Reshaping a minibinder against a bacterial globin

The target is a globin domain-containing protein from the Bacteroidota/Chlorobiota group.

Target sequence: MTPRQQELVRTSFLLVQSQQSRITELLYEELFRLEPASKALFRGDISEQQKKLMRMLQIAIENIDNKVELQTMLFNLGMIHQSYGVEEHHFVSFGKSLNFALKSVLKEAFTPEVEASWLAAYHYFAVTMKNFPHSSDTVQLPHN

Starting minibinder: MKKKKKKFKRLSKKLRKLLKKVQKELEKKGASDEQIARVLFNMKIEYFKKNFPDYTQEEIDLLMLLFFELR

Structure prediction before any mutation:
């Protein structure tokens, strides 16, 4: 992600902050349309999961230019999602659902450049989440 | 329950100081952001596993997420 893309994600997310409930509603409706069986992955109150998603997304965006903080958070989320049985096709469908929800709410503000910036951001989030460190196999010492 | 909540808060404060220290050392050694993130992530897991040995892996994962949320 370029600094320009990071800024566009940050500014467009500010535009939708008052519509967080609508974003999560559209996202989950589209996700369940694309992945009907994924409902089994959501055992709790959907409303609480929607609030959690928006909080996590907000924190990720607030740290979008702080790669250490962002990557450690994304590793944690990736580990949690793996434990719930989330697979590659779920990441793909979630990305499509997020794009659908943002386009629906941002409308004309969701320009081709803003959309490309969000696709780049989500790609980075998903790849990082899938590459979280597995426990004892990785003893990382810089500049060995 | 209340005992574990106070323990978590105390340990989190101590852990934040330790993580900041290690990050600064790694930066001085020229580590990349990805290298630093991997080290800090592993330190968090081991720290919570040691201090909550009766917790399942899922419970540890949620403690680590809560640690992020309470920054």
């Amino acid at each position: 992600m370029t600094p320009r893309q990071q800024e566009l994600v940050r500014t467009s997310f500010l535009l939708v902050q008052s519509q967080q409930s609508r974003i999560t509603e559209l996202l989950y409706e589209e996700l369940f349309r694309l992945e009907p069986a994924s409902k089994a992955l959501f055992r709790g109150d959907i409303s609480e999961q929607q609030k959690k998603l928006m909080r996590m997304l907000q924190i990720a965006i607030e740290n979008i230019d702080n790669k250490v903080e962002l990557q450690t958070m994304l590793f944690n989320l990736g580990m949690i999602h793996q434990s719930y049985g989330v697979e590659e096709h779920h990441f793909v469908s979630f990305g499509k659902s997020l794009n659908f929800a943002l386009k629906s709410v941002l409308k004309e503000a969701f320009t081709p450049e803003v959309e490309a910036s969000w696709l780049a951001a989500y790609h980075y989030f998903a790849v990082t989440m899938k590459n979280f460190p597995h426990s004892s196999d990785t003893v990382q010492l810089p500049h060995n | 329950m209340k005992k574990k909540k106070k323990k978590f808060k105390r340990l989190s404060k101590k852990l934040r100081k330790l993580l900041k220290k290690v990050q600064k050392e790694l930066e001085k050694k020229g580590a990349s952001d990805e290298q630093i993130a991997r080290v800090l992530f592993n330190m968090k897991i081991e720290y919570f596993k040691k201090n909550f040995p009766d917790y399942t892996q899922e419970e540890i994962d949620l403690l680590m997420l809560l640690f992020f949320e309470l920054r």

All structures and binding effects here are computed, and would take experiments to confirm.

The first variant, A37H+Q57V, is predicted to bind far more poorly than the starting design. Ala37, in the binder's second helix, rests against the target's Gln71, while Gln57 in the third helix only grazes the target's Met79. Histidine may be too bulky for the alanine's spot, but the variant has no reliable modelled pose to test that idea. The starting design remains the reference, the design to beat.

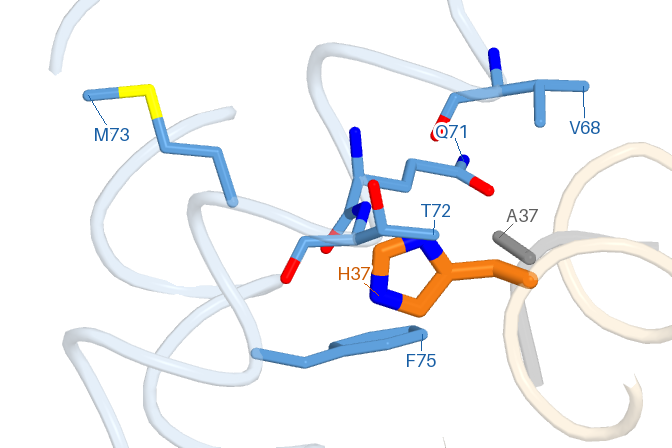
A37H overlaid on the starting design's pose near the target's Val68, Gln71 and Thr72, with the old side chain gray, the new one orange and target residues blue. The close-ups each come from a single predicted structure, whose polar contacts are dashed; the description keeps to bonds found in a majority of the models.

The binder bearing I36K+F41Y+F68Y underperforms the reference in the predictions. In the second helix, Lys36 still meets the target's Val68, and Tyr41 keeps phenylalanine's contacts with the target's Phe75, Asn76, Met79 and Pro133. Tyr68, in the third helix, adds a hydrogen bond to the backbone of the target's Thr72. Putting a charge and a hydroxyl against largely greasy surfaces may cost more than that bond repays.

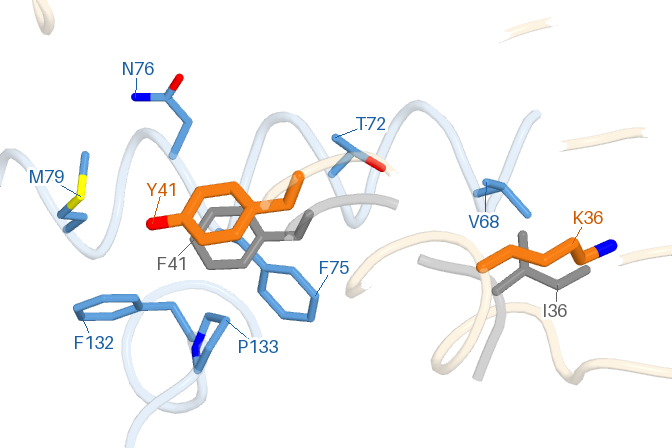
F41Y and I36K beside the target's Val68, Phe75, Met79 and Pro133.

K24R+D61N makes for a better predicted binder. Position 24, in the first helix, has no lasting target contact with either side chain. In the third helix, Asp61 touches the target's Ile80, and Asn61 reaches Met79 as well. Removing a charge beside these hydrophobic residues is the likelier explanation, though the swaps are not tested separately. This variant becomes the reference.

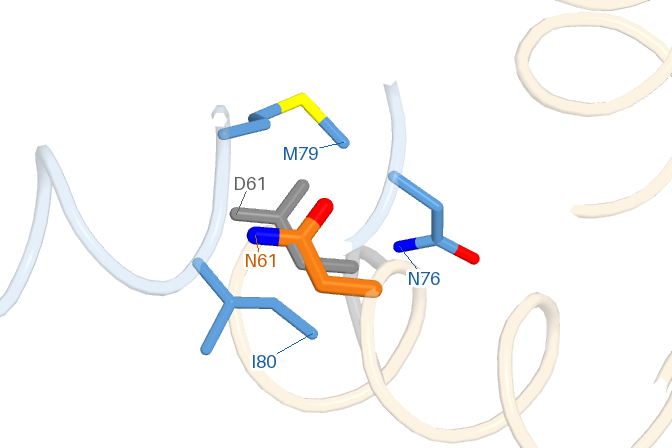
D61N next to the target's Asn76, Met79 and Ile80.

Relative to the new reference, L65Q makes the binder a poorer one in the model. Leu65, in the third helix, nestles among the target's Met56, Leu77 and Ile80 and forms a backbone hydrogen bond to Asn76. Glutamine keeps only Ile80 of these and touches Lys52 instead, while the binder's Asn61 and Met64 also lose contacts. This patch appears to need a hydrophobic side chain, and leucine stays.

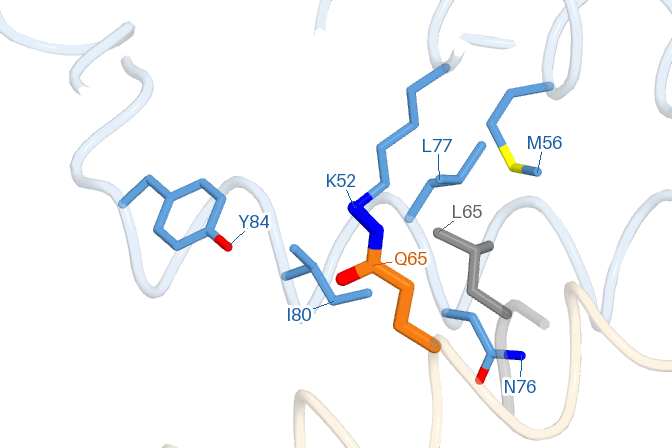
L65Q among the target's Lys52, Met56, Leu77 and Ile80.

Predicted binding after N42F is stronger. Asn42, in the second helix, only brushes the target's Pro133 and His134, whereas phenylalanine lies along the whole stretch from Pro133 to Ser136. A broad, flat ring probably covers surface that the small amide leaves open. Phe42 joins the reference.

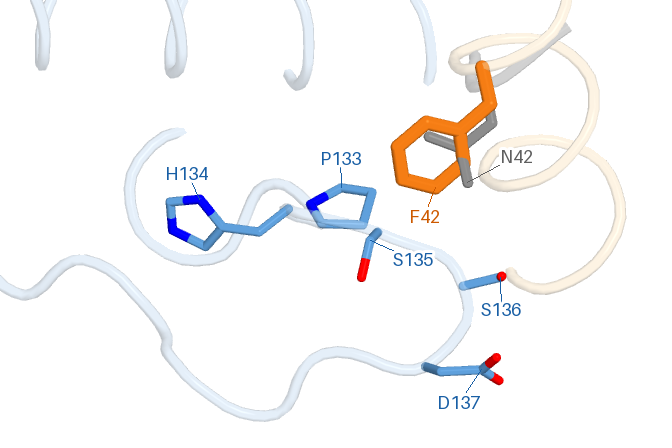
N42F along the target's Pro133, His134, Ser135 and Ser136.

For I36V+F41Y+F42S, all in the second helix, the model gives impaired binding. Val36 still touches the target's Val68, and Tyr41 keeps most of its neighbors but loses Phe132. Ser42 gives up the ring's broad coverage and only skims the target's Pro133 and Val139. That loss is a plausible cause, although the other swaps may share the blame.

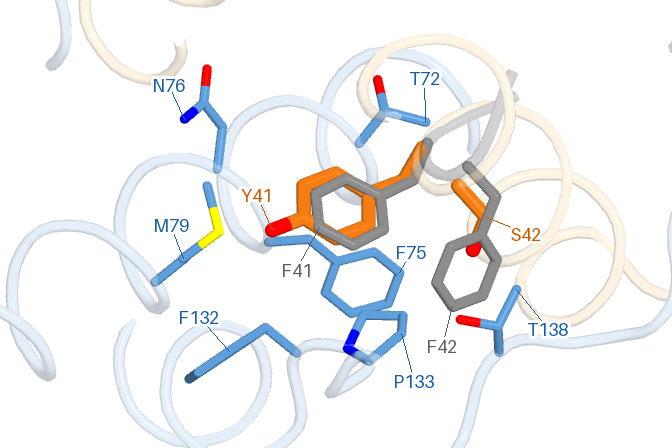
F41Y and F42S near the target's Phe75, Met79, Phe132 and Pro133.

The binder bearing I45Q is expected to perform about like the reference. Ile45, in the second helix, leans on the target's Met79, and glutamine loosens that contact. Elsewhere, the binder's Glu69 gains a salt bridge to the target's Lys52. Position 45 seems not to depend on a greasy side chain, and the reference is unchanged.

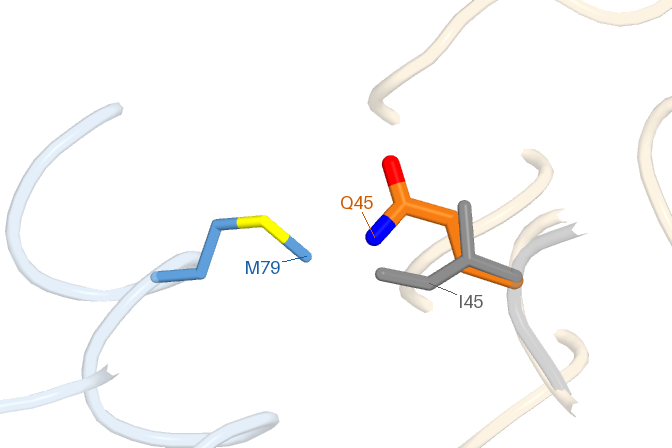
I45Q beside the target's Met79.

Against this target, R38K+I45Q+M64G makes for a better computed binder. In the second helix, Arg38 touches the target's Pro133 and hydrogen bonds to the Ser135 backbone. Lysine drops that bond but lies against Phe75, Pro133 and Val139, contacts that suit its flexible hydrocarbon stem. Gln45 touches the target's Met79, and Gly64 in the third helix gives up most of methionine's contact with Asn76, to which the binder's Asn61 now makes a backbone hydrogen bond. Since I45Q alone changes little, the gain probably involves one or both of the other swaps. All three carry forward.

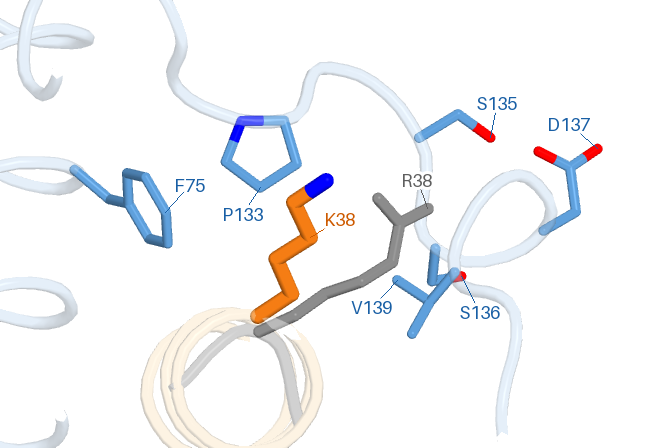
R38K near the target's Phe75, Pro133, Ser135 and Val139.

F42H+K44Y, both in the second helix, leaves the binder poorer than the reference in the calculations. Phe42 by now spans the target's Pro133 through Ser136 plus Val139, and histidine holds on to Pro133 alone. Tyr44 touches the target's Thr72 and hydrogen bonds to Asn76, which lysine hardly reaches. These additions apparently fail to make up for a smaller, more polar ring at position 42.

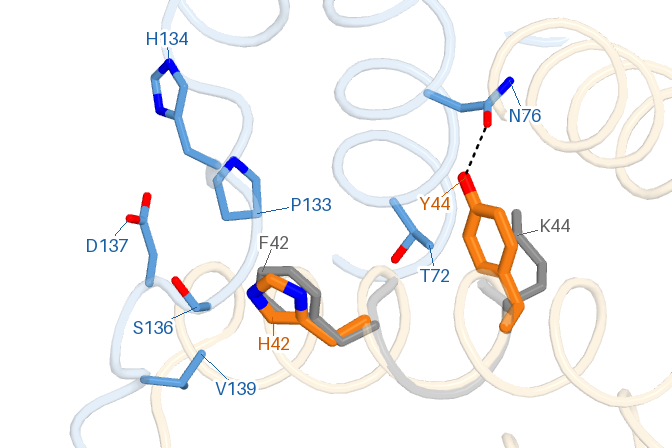
F42H and K44Y with the target's Thr72, Asn76, Pro133 and Val139.

Modelled binding after F41M+E58A is much weaker. Met41 keeps the target's Phe75, Met79 and Pro133 but loses Asn76. In the third helix, Ala58 gives up glutamate's light touch on the target's Tyr84. These modest changes do not fully explain so large a drop, though a flexible methionine may fill the site less well than a rigid ring.

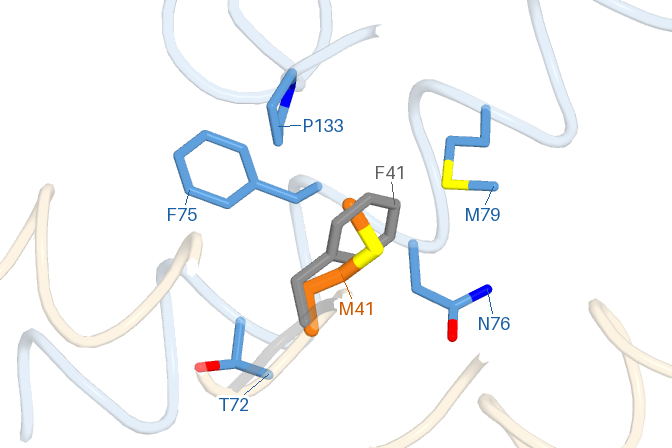
F41M among the target's Phe75, Asn76, Met79 and Pro133.

The prediction for K38Y+N61Y is sharply impaired binding. Tyr38 retains the target's Pro133 and Val139 but loses Phe75, while Tyr61 has the same partners as asparagine. The binder's Ala31, Phe42 and Gln45 also shed contacts, which suggests that one or both bulky rings disturb the surrounding fit.

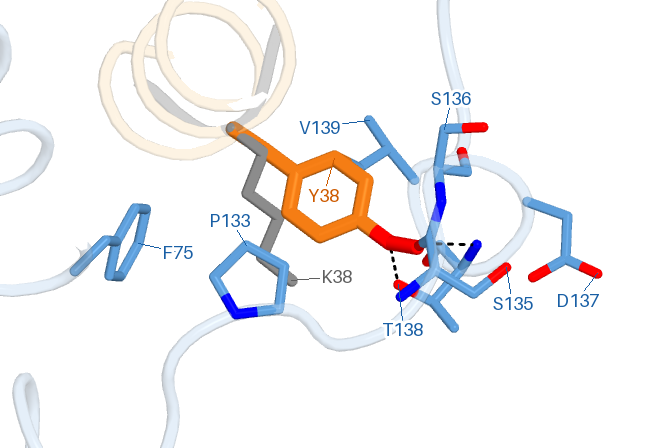
K38Y near the target's Phe75, Pro133 and Val139.

The binder bearing N61F+E69L, both in the third helix, is predicted to fall far short of the reference. Phe61 keeps asparagine's partners. The binder's Glu69 forms a salt bridge with the target's Lys52 and lies against Arg55, Met56 and Ile59. Leucine loses the bridge and Ile59, though it makes a backbone hydrogen bond to Arg55. An acid probably suits this positively charged area better, but a ring at position 61 may also be costly.

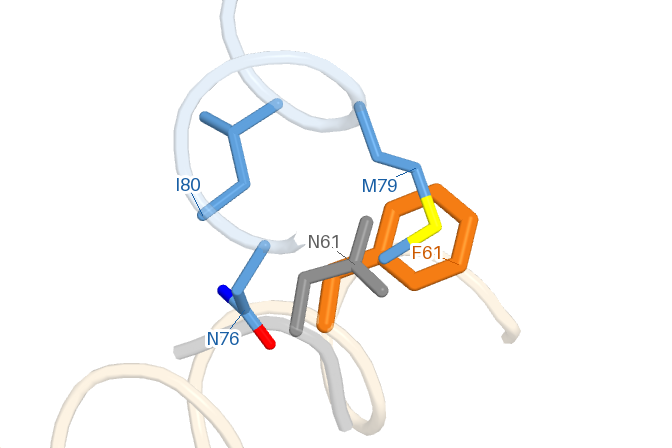
N61F beside the target's Asn76, Met79 and Ile80.

F42Y+N61I makes for a worse binder in the model. Ile61 preserves the contacts with the target's Asn76, Met79 and Ile80, but Tyr42 keeps only Ser136 from phenylalanine's long footprint. The added hydroxyl may push the ring out of place, although isoleucine's branching close to the backbone could contribute to the decline too.

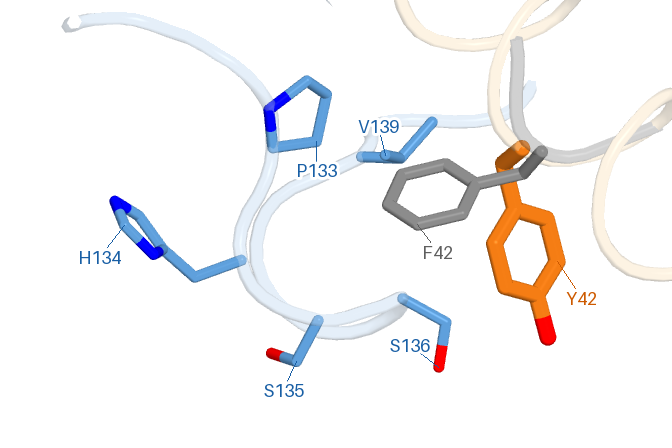
F42Y by the target's Pro133, His134, Ser136 and Val139.

With L26N+D33S, predicted binding is about equivalent to the reference. Asn26, in the first helix, loosens leucine's hold on the target's Leu141. Ser33, near the start of the second helix, keeps the target's Lys67 and trades Val68 for a hydrogen bond to Gln71. The gains and losses may cancel, and neither swap is kept.

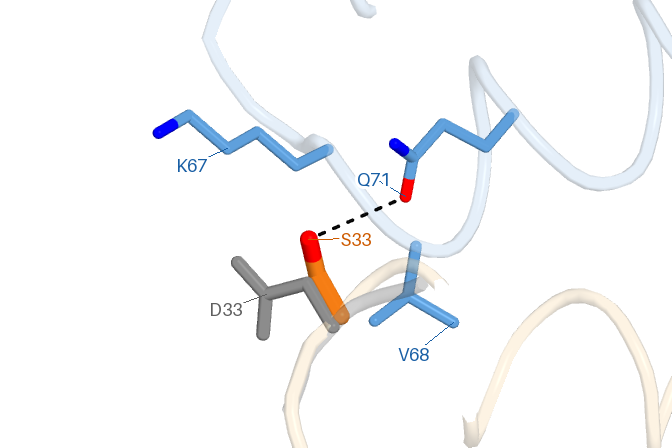
D33S near the target's Lys67, Val68 and Gln71.

Computed binding after E58Q+F68Y, both in the third helix, is much the same. Gln58 hydrogen bonds to the target's Ser83 and Tyr84. Tyr68 keeps phenylalanine's contacts with the target's Glu69, Thr72 and Met73, adds Ile59, and hydrogen bonds to Thr72 and the Met73 backbone. Polar groups must give up water to form such bonds, which may be why they bring no net gain. The reference stands.

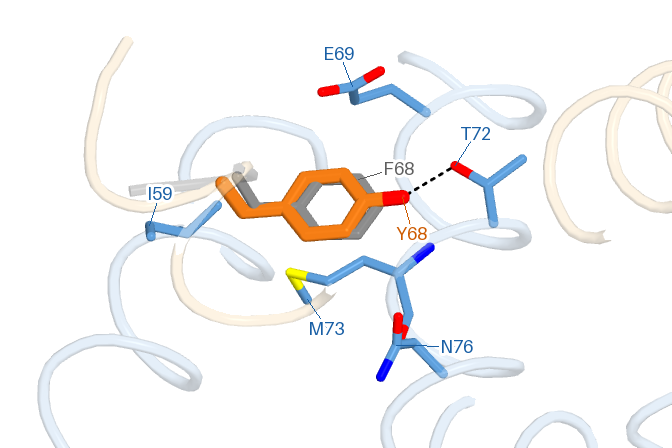
F68Y among the target's Ile59, Glu69, Thr72 and Met73.

For L40H+N61L, the model reports improved binding. Position 40, in the second helix, only grazes the target's Val68 and Thr72 with either side chain. Leu61 keeps the backbone hydrogen bond to the target's Asn76 and offers Met79 and Ile80 a hydrophobic partner. Greasiness alone is no guarantee, since the variants with phenylalanine or isoleucine here fare worse. Leucine's shape may fit better, but each of these comes with another swap, so the credit is uncertain. Both swaps are kept.

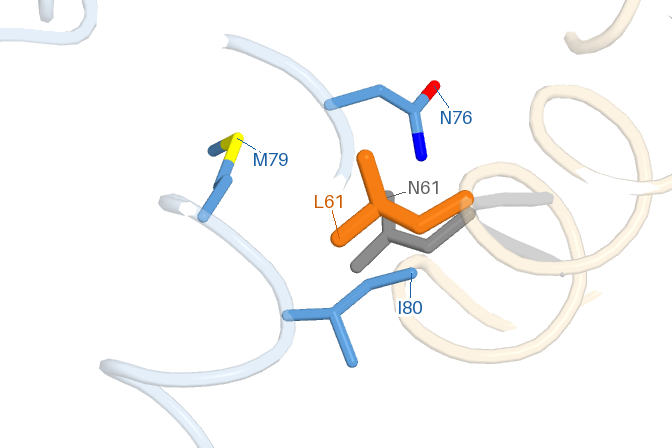
N61L against the target's Asn76, Met79 and Ile80.

That variant is the best overall, with a confidently modelled interface and far better predicted binding than the start. It carries K24R+R38K+L40H+N42F+I45Q+D61L+M64G.

Final minibinder: MKKKKKKFKRLSKKLRKLLKKVQRELEKKGASDEQIAKVHFFMKQEYFKKNFPDYTQEEILLLGLLFFELR

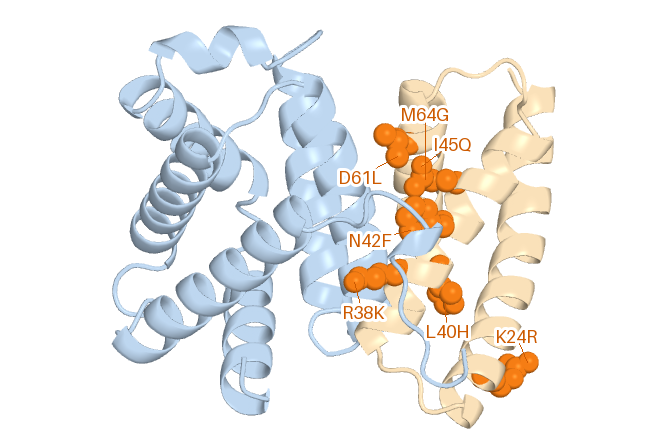
The final complex, with the target pale blue, the binder pale orange and side chains that differ from the start as orange spheres.

The predictions favor a largely hydrophobic interface carried by the binder's second and third helices. The clearest preferences, each supported by a lone swap, are Phe42 along the target's Pro133 to Ser136 and Leu65 against the target's Met56, Leu77 and Ile80. Evidence from combined swaps favors Phe41 and Lys38 by the target's Phe75 and Pro133, a small residue at 37, and an uncharged, nonaromatic side chain at 61, with leucine in the best design. It also supports keeping the binder's Glu69 near the target's Lys52 and Arg55. Position 68 accommodates either phenylalanine or tyrosine against the target's Thr72 and Met73, and positions 26, 33 and 45 seem tolerant.

The predictions argue against a polar residue at 65, against replacing either Phe41 or Phe42, even with tyrosine, and, less certainly, against rings at 37, 38 and 61. On this surface, they reward well-fitted nonpolar contact more consistently than extra hydrogen bonds.